Researcher: How does a nanobody cover a patch of leucines and phenylalanines while also accommodating the charged side chains and polar backbone around it? That is the problem posed by this site on a SpoVG family protein from Devosia.

The target sequence is: MRVIQTHLMAPSGHRTGHTCLGFFDLELSSNVRLYKIALLRMRDGRFRSVAPYAGKNLAATFSPALAERITALALDAFGEHAHAA

The starting nanobody is: QVQLVESGGGLVQAGGSLRLSCAASERISSIKVFGWFRQAPGKEREFVAAIYLVFNLADYADSVKGRFTISRDNNKNTISLQMNSLKPEDTAVYYCAASKRLLLRLDPEHFEHWGQGTQVTVSS

Predicted structure:
Amino acid sequence: MRVIQTHLMAPSGHRTGHTCLGFFDLELSSNVRLYKIALLRMRDGRFRSVAPYAGKNLAATFSPALAERITALALDAFGEHAHAA
Amino acid sequence: QVQLVESGGGLVQAGGSLRLSCAASERISSIKVFGWFRQAPGKEREFVAAIYLVFNLADYADSVKGRFTISRDNNKNTISLQMNSLKPEDTAVYYCAASKRLLLRLDPEHFEHWGQGTQVTVSS
């Protein structure tokens, strides 16, 4: 399981109290890639990864354990891409 | 090897302000998170504030929200902590800390690099 690419969001005001920090693409396995997973900052200070939407609905959901692993990988990937600055 | 040097500590009256600075020996681009911690005599080191540089995202302990502001200098190797409306309870040694990894949790044991500390004393 590895992050393929990251896309930072420009800072913006939020109406829901959650902040979208960016999106990332994930190779979940050699047979499955997910695109446009959102990395959020929650009101309580936690990070959360949200599966892509298909229209108004989530295209998938993650188990709590998998979501934690995905979020950790996303933070590492966003951190690595910041090196260029 | 990252070296951190704090400055700006001192003695101030309650209600006053101080600005702490942390200078890093390496370019900020190699550092992902800066944190400020403090330790009063006889107490454990506690979290004060952090900035996630890639997100420009600041985090604060509840006890300092609205009074303290963490920011980075556009000259790149300095992180500041503006401390307003200081209270005697803010008296402590303040430490700058840095991590080369984005951290899920801002516990002291997760920061790899630390400064020597600067004393802040708030008199009543």

Modeller: Every structure, gain, loss and tie here is a computational estimate rather than a measurement. Numbering runs sequentially along each chain, without an antibody scheme. Each candidate is built on, and compared with, the best design so far, called the reference.

Researcher: The binder's Asp59, in CDR2, forms a salt bridge with the target's Arg41. Does D59R improve binding?

Modeller: No, the prediction is a regression, and the starting design stays. The candidate has no reliable placement on the target. Reversing the charge presumably replaces an attraction with repulsion between arginines.

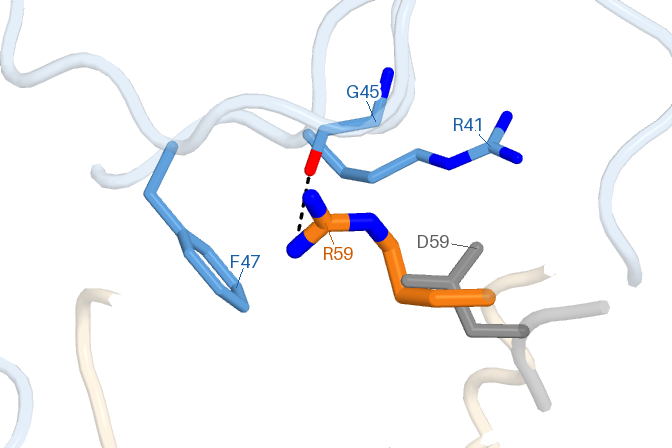
D59R is shown with the old side chain in gray, the new one in orange, and target residues Arg41, Gly45 and Phe47 in blue. Throughout, dashed lines are the polar contacts of just the one model drawn; only those that persist from model to model count as bonds in the text.

Researcher: Tyr52 in CDR2 rests on the target's Phe47, and Leu104 in CDR3 touches target residues Phe47 and Leu75. What does Y52W+L104A do to affinity?

Modeller: It raises predicted affinity and becomes the reference. The binder's Trp52 reaches the target's Arg41 as well as Phe47, while its Ala104 keeps only Phe47. The broader indole may suit an arginine and an aromatic ring lying side by side, but the changes come together, so neither can take the credit.

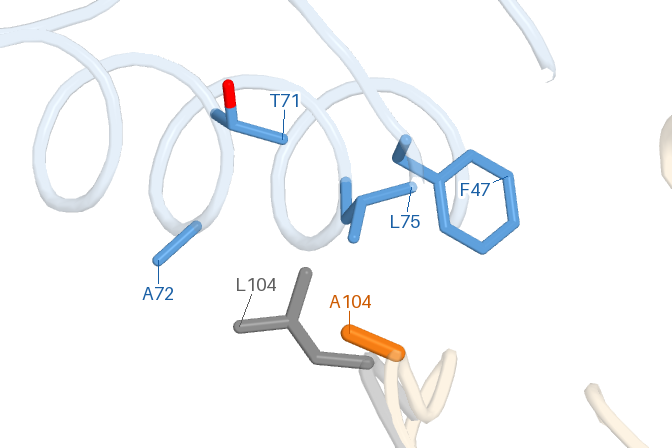
L104A is shown with target residues Phe47, Thr71, Ala72 and Leu75.

Researcher: Leu103 in CDR3 only grazes the target's Phe47. Would L103Y count as affinity-maturing?

Modeller: No, it erodes predicted affinity and is dropped. No dependable complex emerges, and so marginal a contact doesn't explain the loss.

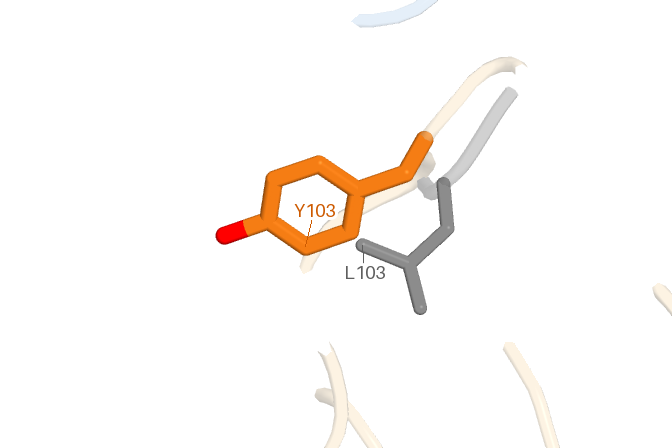
L103Y is shown with no target residue close enough to draw.

Researcher: D59Y puts an aromatic ring where the binder's aspartate pairs with the target's Arg41. Is that an improvement?

Modeller: No, a large computed regression, with the binding arrangement left uncertain. Tyrosine can lie against arginine but offers no negative charge. Since arginine also loses here, the salt bridge is probably what matters.

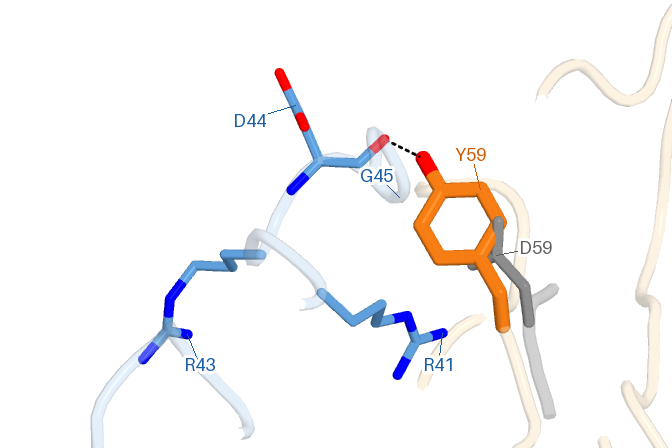
D59Y is shown with target residues Arg41, Arg43, Asp44 and Gly45.

Researcher: Lys32 in CDR1 lies against the target's Gly79 and His83, hydrogen bonding to the histidine. What does K32Y do to affinity?

Modeller: It lowers the expected affinity, and the new contacts can't be trusted. A bulky, neutral ring may fit this edge of the site less well than a flexible chain ending in an amine.

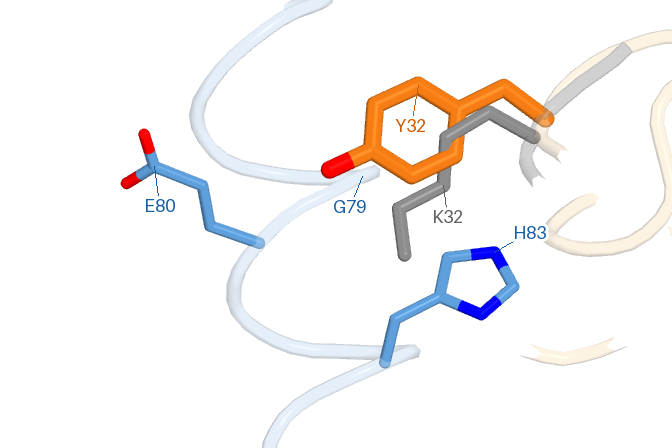
K32Y is shown with target residues Gly79, Glu80 and His83.

Researcher: Ser30 in CDR1 brushes the target's His83. Phe55 in CDR2 nestles among target residues Leu8, Leu21, Leu39, Phe47, Leu75 and Phe78. Would S30H+F55I mature affinity?

Modeller: No, predicted affinity erodes sharply, with no convincing fit to the target. Losing the ring from that hydrophobic cluster is the likelier cause, though this pair alone can't separate the changes.

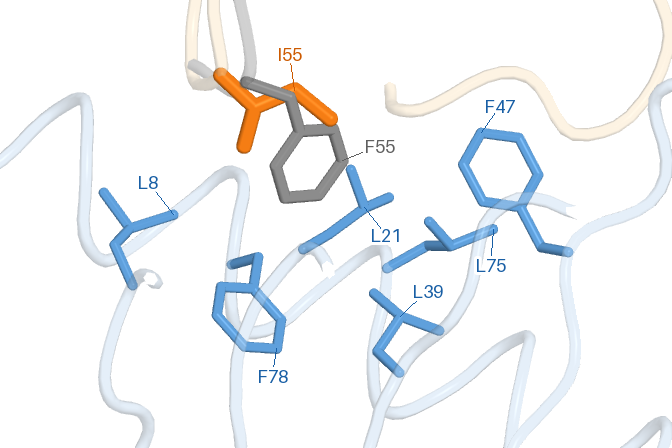
F55I is laid onto the earlier design's pose, with target residues Leu8, Leu21, Leu39, Phe47, Leu75 and Phe78.

Researcher: Does F55I alone, in that same cluster, improve binding?

Modeller: No, it is again a large predicted regression without a reliable complex, so this change is damaging by itself. Isoleucine is hydrophobic too, but shorter and branched near the backbone. It probably can't fill the space that the flat ring spans.

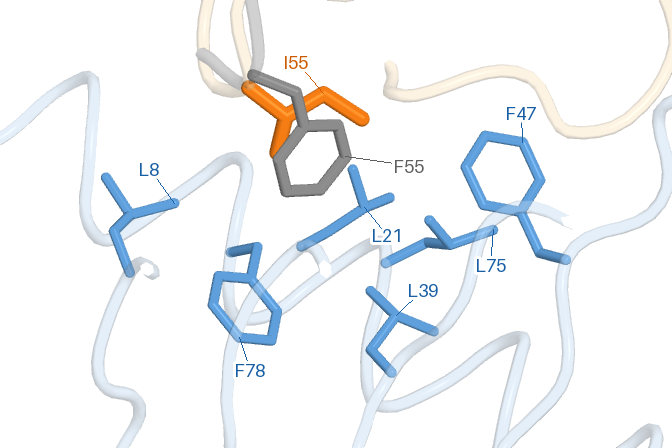
F55I alone is overlaid on the earlier design's pose, among target residues Leu8, Leu21, Leu39, Phe47, Leu75 and Phe78.

Researcher: Leu57 in CDR2 sits against the target's Leu21, Arg41 and Phe47. How does L57Q affect affinity?

Modeller: Computed affinity falls steeply, and the candidate's position is unresolved. A polar amide would likely give up water here without finding enough hydrogen bonds in return.

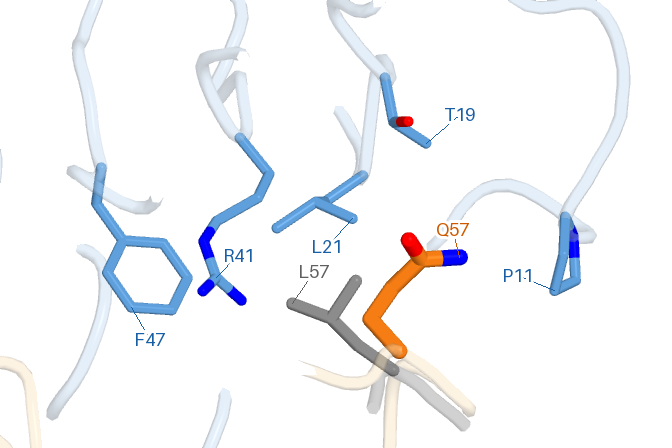
L57Q is shown with target residues Pro11, Thr19, Leu21, Arg41 and Phe47.

Researcher: K32P replaces the binder's lysine beside the target's Gly79 and His83. Is that an affinity-maturing change?

Modeller: No, modelled affinity erodes, with no clear binding geometry. Proline may constrain the loop, but it shares with tyrosine the loss of a long, positively charged side chain, which could account for both results.

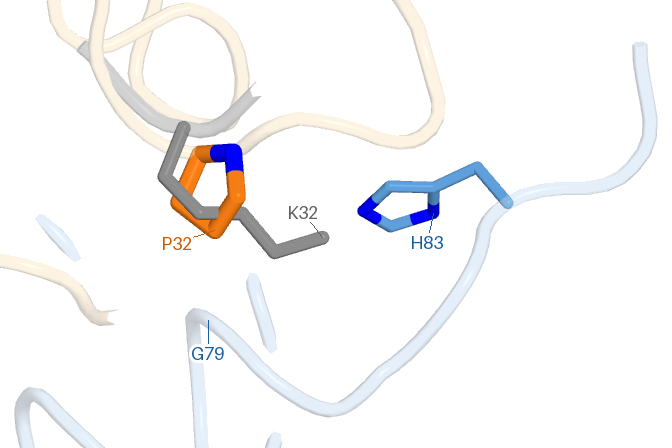
K32P is shown with target residues Gly79 and His83.

Researcher: The binder's Trp52 covers the target's Arg41 and Phe47. Does W52I improve on it?

Modeller: No, the predicted regression is large, and no trustworthy arrangement appears. Hydrophobicity alone seems insufficient. An aromatic face can lie against both a guanidinium group and another ring, and isoleucine has no such surface.

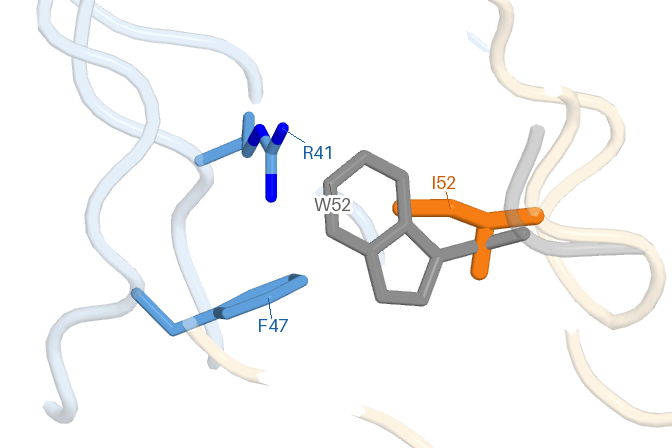
W52I is shown with target residues Arg41 and Phe47.

Researcher: D59Y+L103F changes both the binder's partner for target Arg41 and its leucine that skims target Phe47. What happens to affinity?

Modeller: It is predicted to drop heavily, leaving the contacts uncertain. D59Y alone already does that, so the missing salt bridge is a plausible cause. L103F provides no evident rescue, and its own effect is unknown.

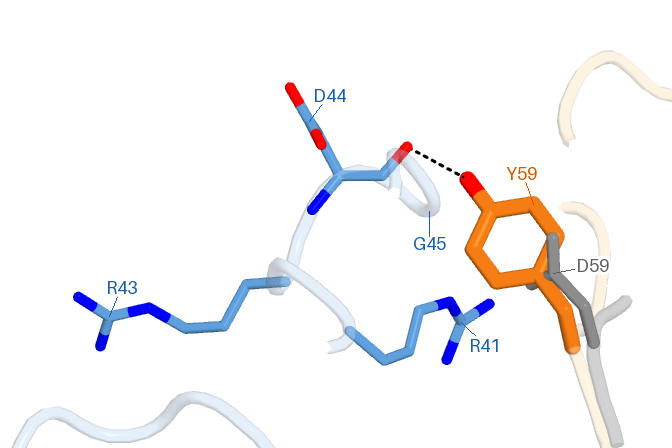
D59Y from this pair is shown with target residues Arg41, Arg43, Asp44 and Gly45.

Researcher: Would L57R mature affinity, where the binder's leucine meets the target's Leu21, Arg41 and Phe47?

Modeller: No, expected affinity erodes greatly, and the candidate finds no well-defined placement. Repulsion from the target's Arg41 may contribute, but neutral glutamine also loses heavily, so the common need appears to be nonpolar contact.

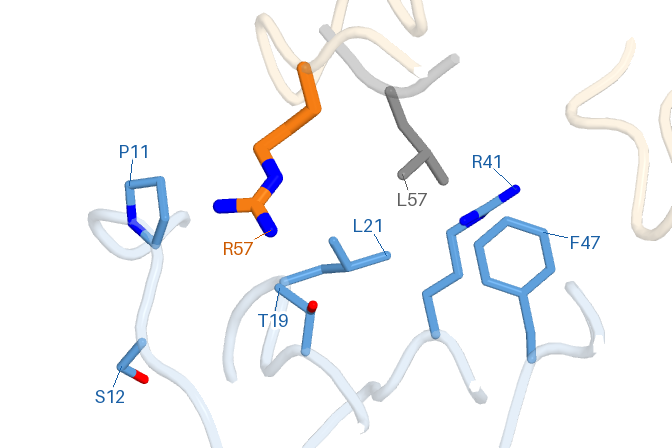
L57R is shown with target residues Pro11, Ser12, Thr19, Leu21, Arg41 and Phe47.

Researcher: Val54 in CDR2 touches the target's Leu8 and Ala82. Is V54I an improvement?

Modeller: No, predicted binding is neither better nor worse, so valine stays. Isoleucine touches the same residues, suggesting that there is room for an extra carbon but little to gain from it.

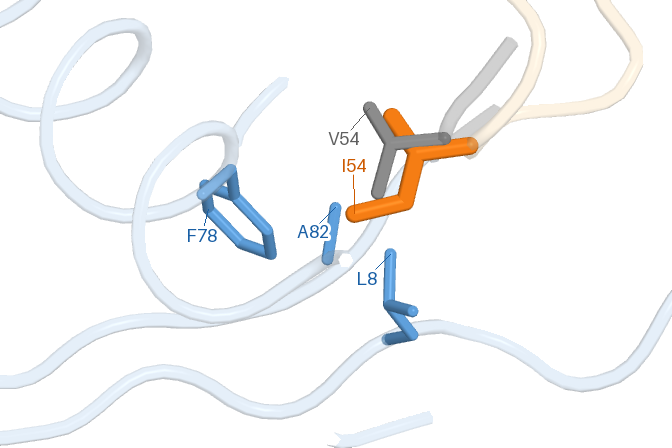
V54I is shown with target residues Leu8, Phe78 and Ala82.

Researcher: Val33 in CDR1 makes no consistent contact with the target. What does V33T do to affinity?

Modeller: It raises computed affinity, and this candidate becomes the reference. Threonine has no steady contact either. Elsewhere, the binder's Arg101 gains a salt bridge to the target's Asp76, while the binder's Lys32 loses its hydrogen bond to the target's His83. Swapping a methyl for a hydroxyl may shift how the loops settle, though the contacts don't show how.

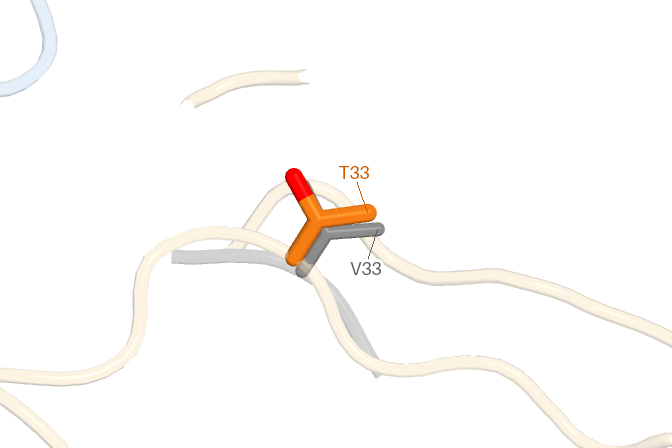
V33T is shown with no target residue near enough to draw.

Researcher: His110 in CDR3 also lacks a regular partner on the target. Would H110K be affinity-maturing?

Modeller: No, modelled affinity stays flat, and histidine is kept. Lysine finds no lasting partner either, so its charge probably has little to act on.

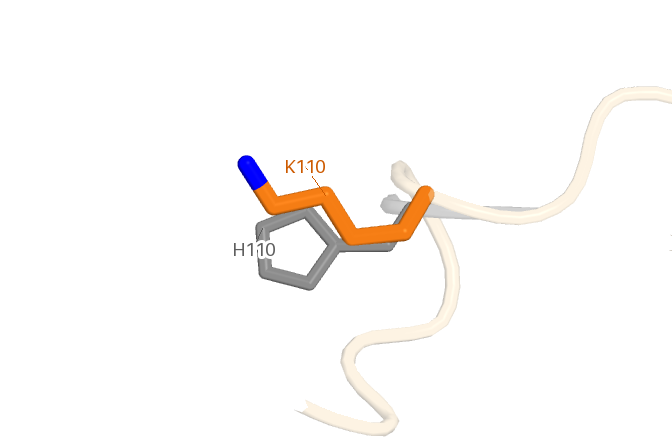
H110K is shown without target residues, as none lies close enough.

Researcher: Lys100 in CDR3 has no persistent target contact. Does K100R improve binding?

Modeller: No, binding is predicted to be about the same, and the reference stands. Arginine preserves the charge and likewise fails to engage the target steadily, which would explain the tie.

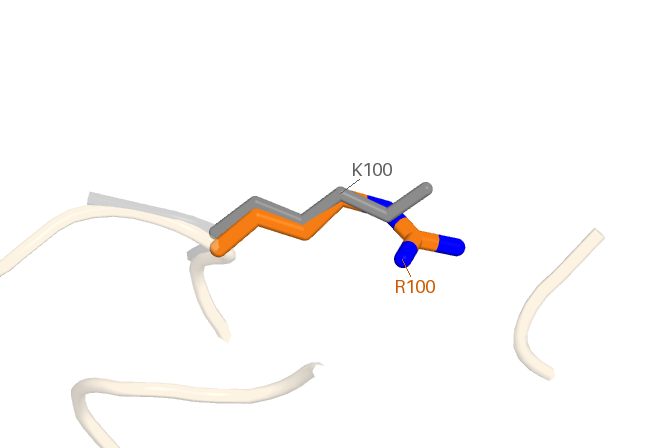
K100R is shown with no target residue within drawing range.

Researcher: W52D puts an acid where the binder's indole meets the target's Arg41 and Phe47. What does that do to affinity?

Modeller: It lowers predicted affinity severely, with no credible complex. Aspartate could in principle pair with the arginine, but like isoleucine it removes the aromatic surface that this position seems to need.

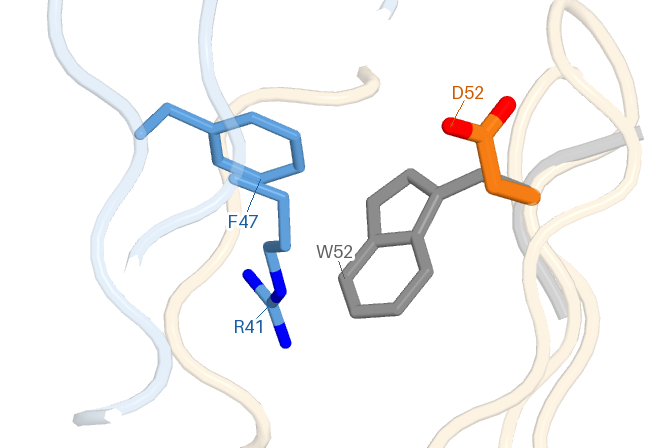
W52D is laid onto the earlier design's pose, with target residues Arg41 and Phe47.

Researcher: Leu102 in CDR3 leans on the target's Leu75, Phe78 and Gly79. Would L102N mature affinity?

Modeller: Yes, it matures predicted affinity and becomes the reference. The binder's Asn102 still touches the target's Leu75 and now hydrogen bonds to the backbone of Leu75 and Phe78. Its amide plausibly satisfies backbone groups exposed where the target's helix gives way to a loop. The binder's Lys32 also gains a salt bridge to target Glu80, and its Val54 trades target Ala82 for Phe78, so the benefit may be spread across several contacts.

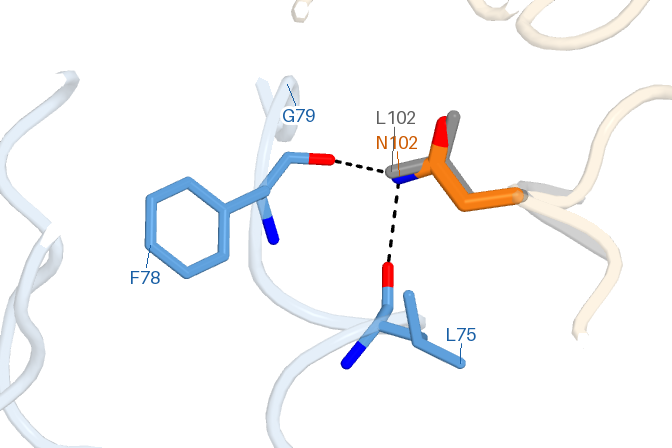
L102N is shown with target residues Leu75, Phe78 and Gly79.

Researcher: Which design comes out best overall?

Modeller: The one carrying V33T+Y52W+L102N+L104A. Its predicted binding is far better than the starting design's, and its interface is modelled with confidence.

Its sequence is: QVQLVESGGGLVQAGGSLRLSCAASERISSIKTFGWFRQAPGKEREFVAAIWLVFNLADYADSVKGRFTISRDNNKNTISLQMNSLKPEDTAVYYCAASKRNLARLDPEHFEHWGQGTQVTVSS

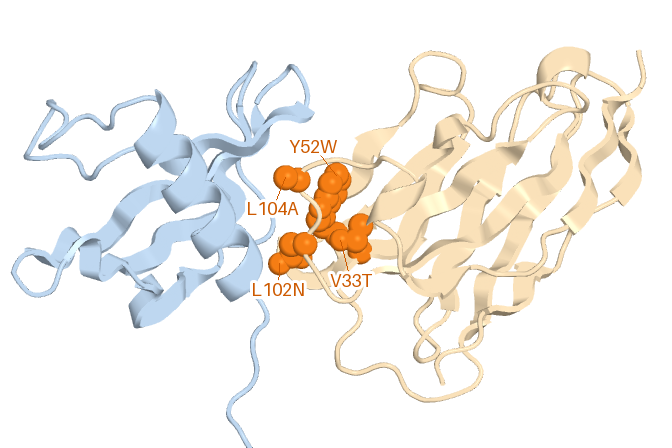
The whole final complex is shown with the target in pale blue, the binder in pale orange, and side chains that differ from the start as orange spheres.

Researcher: So what does this target want from a binder?

Modeller: The predictions favor a hydrophobic center supplied by CDR2. The binder's Phe55 sets a ring among the target's Leu8, Leu21, Leu39, Leu75 and Phe78. A broad aromatic at binder position 52 and a nonpolar leucine at 57 both meet the target's Arg41 and Phe47, while an acid at 59 pairs with that arginine. Binder position 54 accepts valine or isoleucine.

Around the end of the target's helix, they favor polar partners. The binder's Asn102 bonds to backbone, its Arg101 pairs with target Asp76, and its Lys32 pairs with target Glu80 while bonding to the backbone of Asp76 and Phe78. The binder's Thr33 seems to help indirectly, and its Ala104 is supported only in company with Trp52.

They disfavor removing the rings at binder positions 52 and 55, putting polar or charged side chains at 57, giving up the acid at 59, and placing tyrosine or proline at 32 or tyrosine at 103. The favored design keeps nonpolar surface against the target's hydrophobic patch and places polar groups where a charge or an exposed backbone can answer them.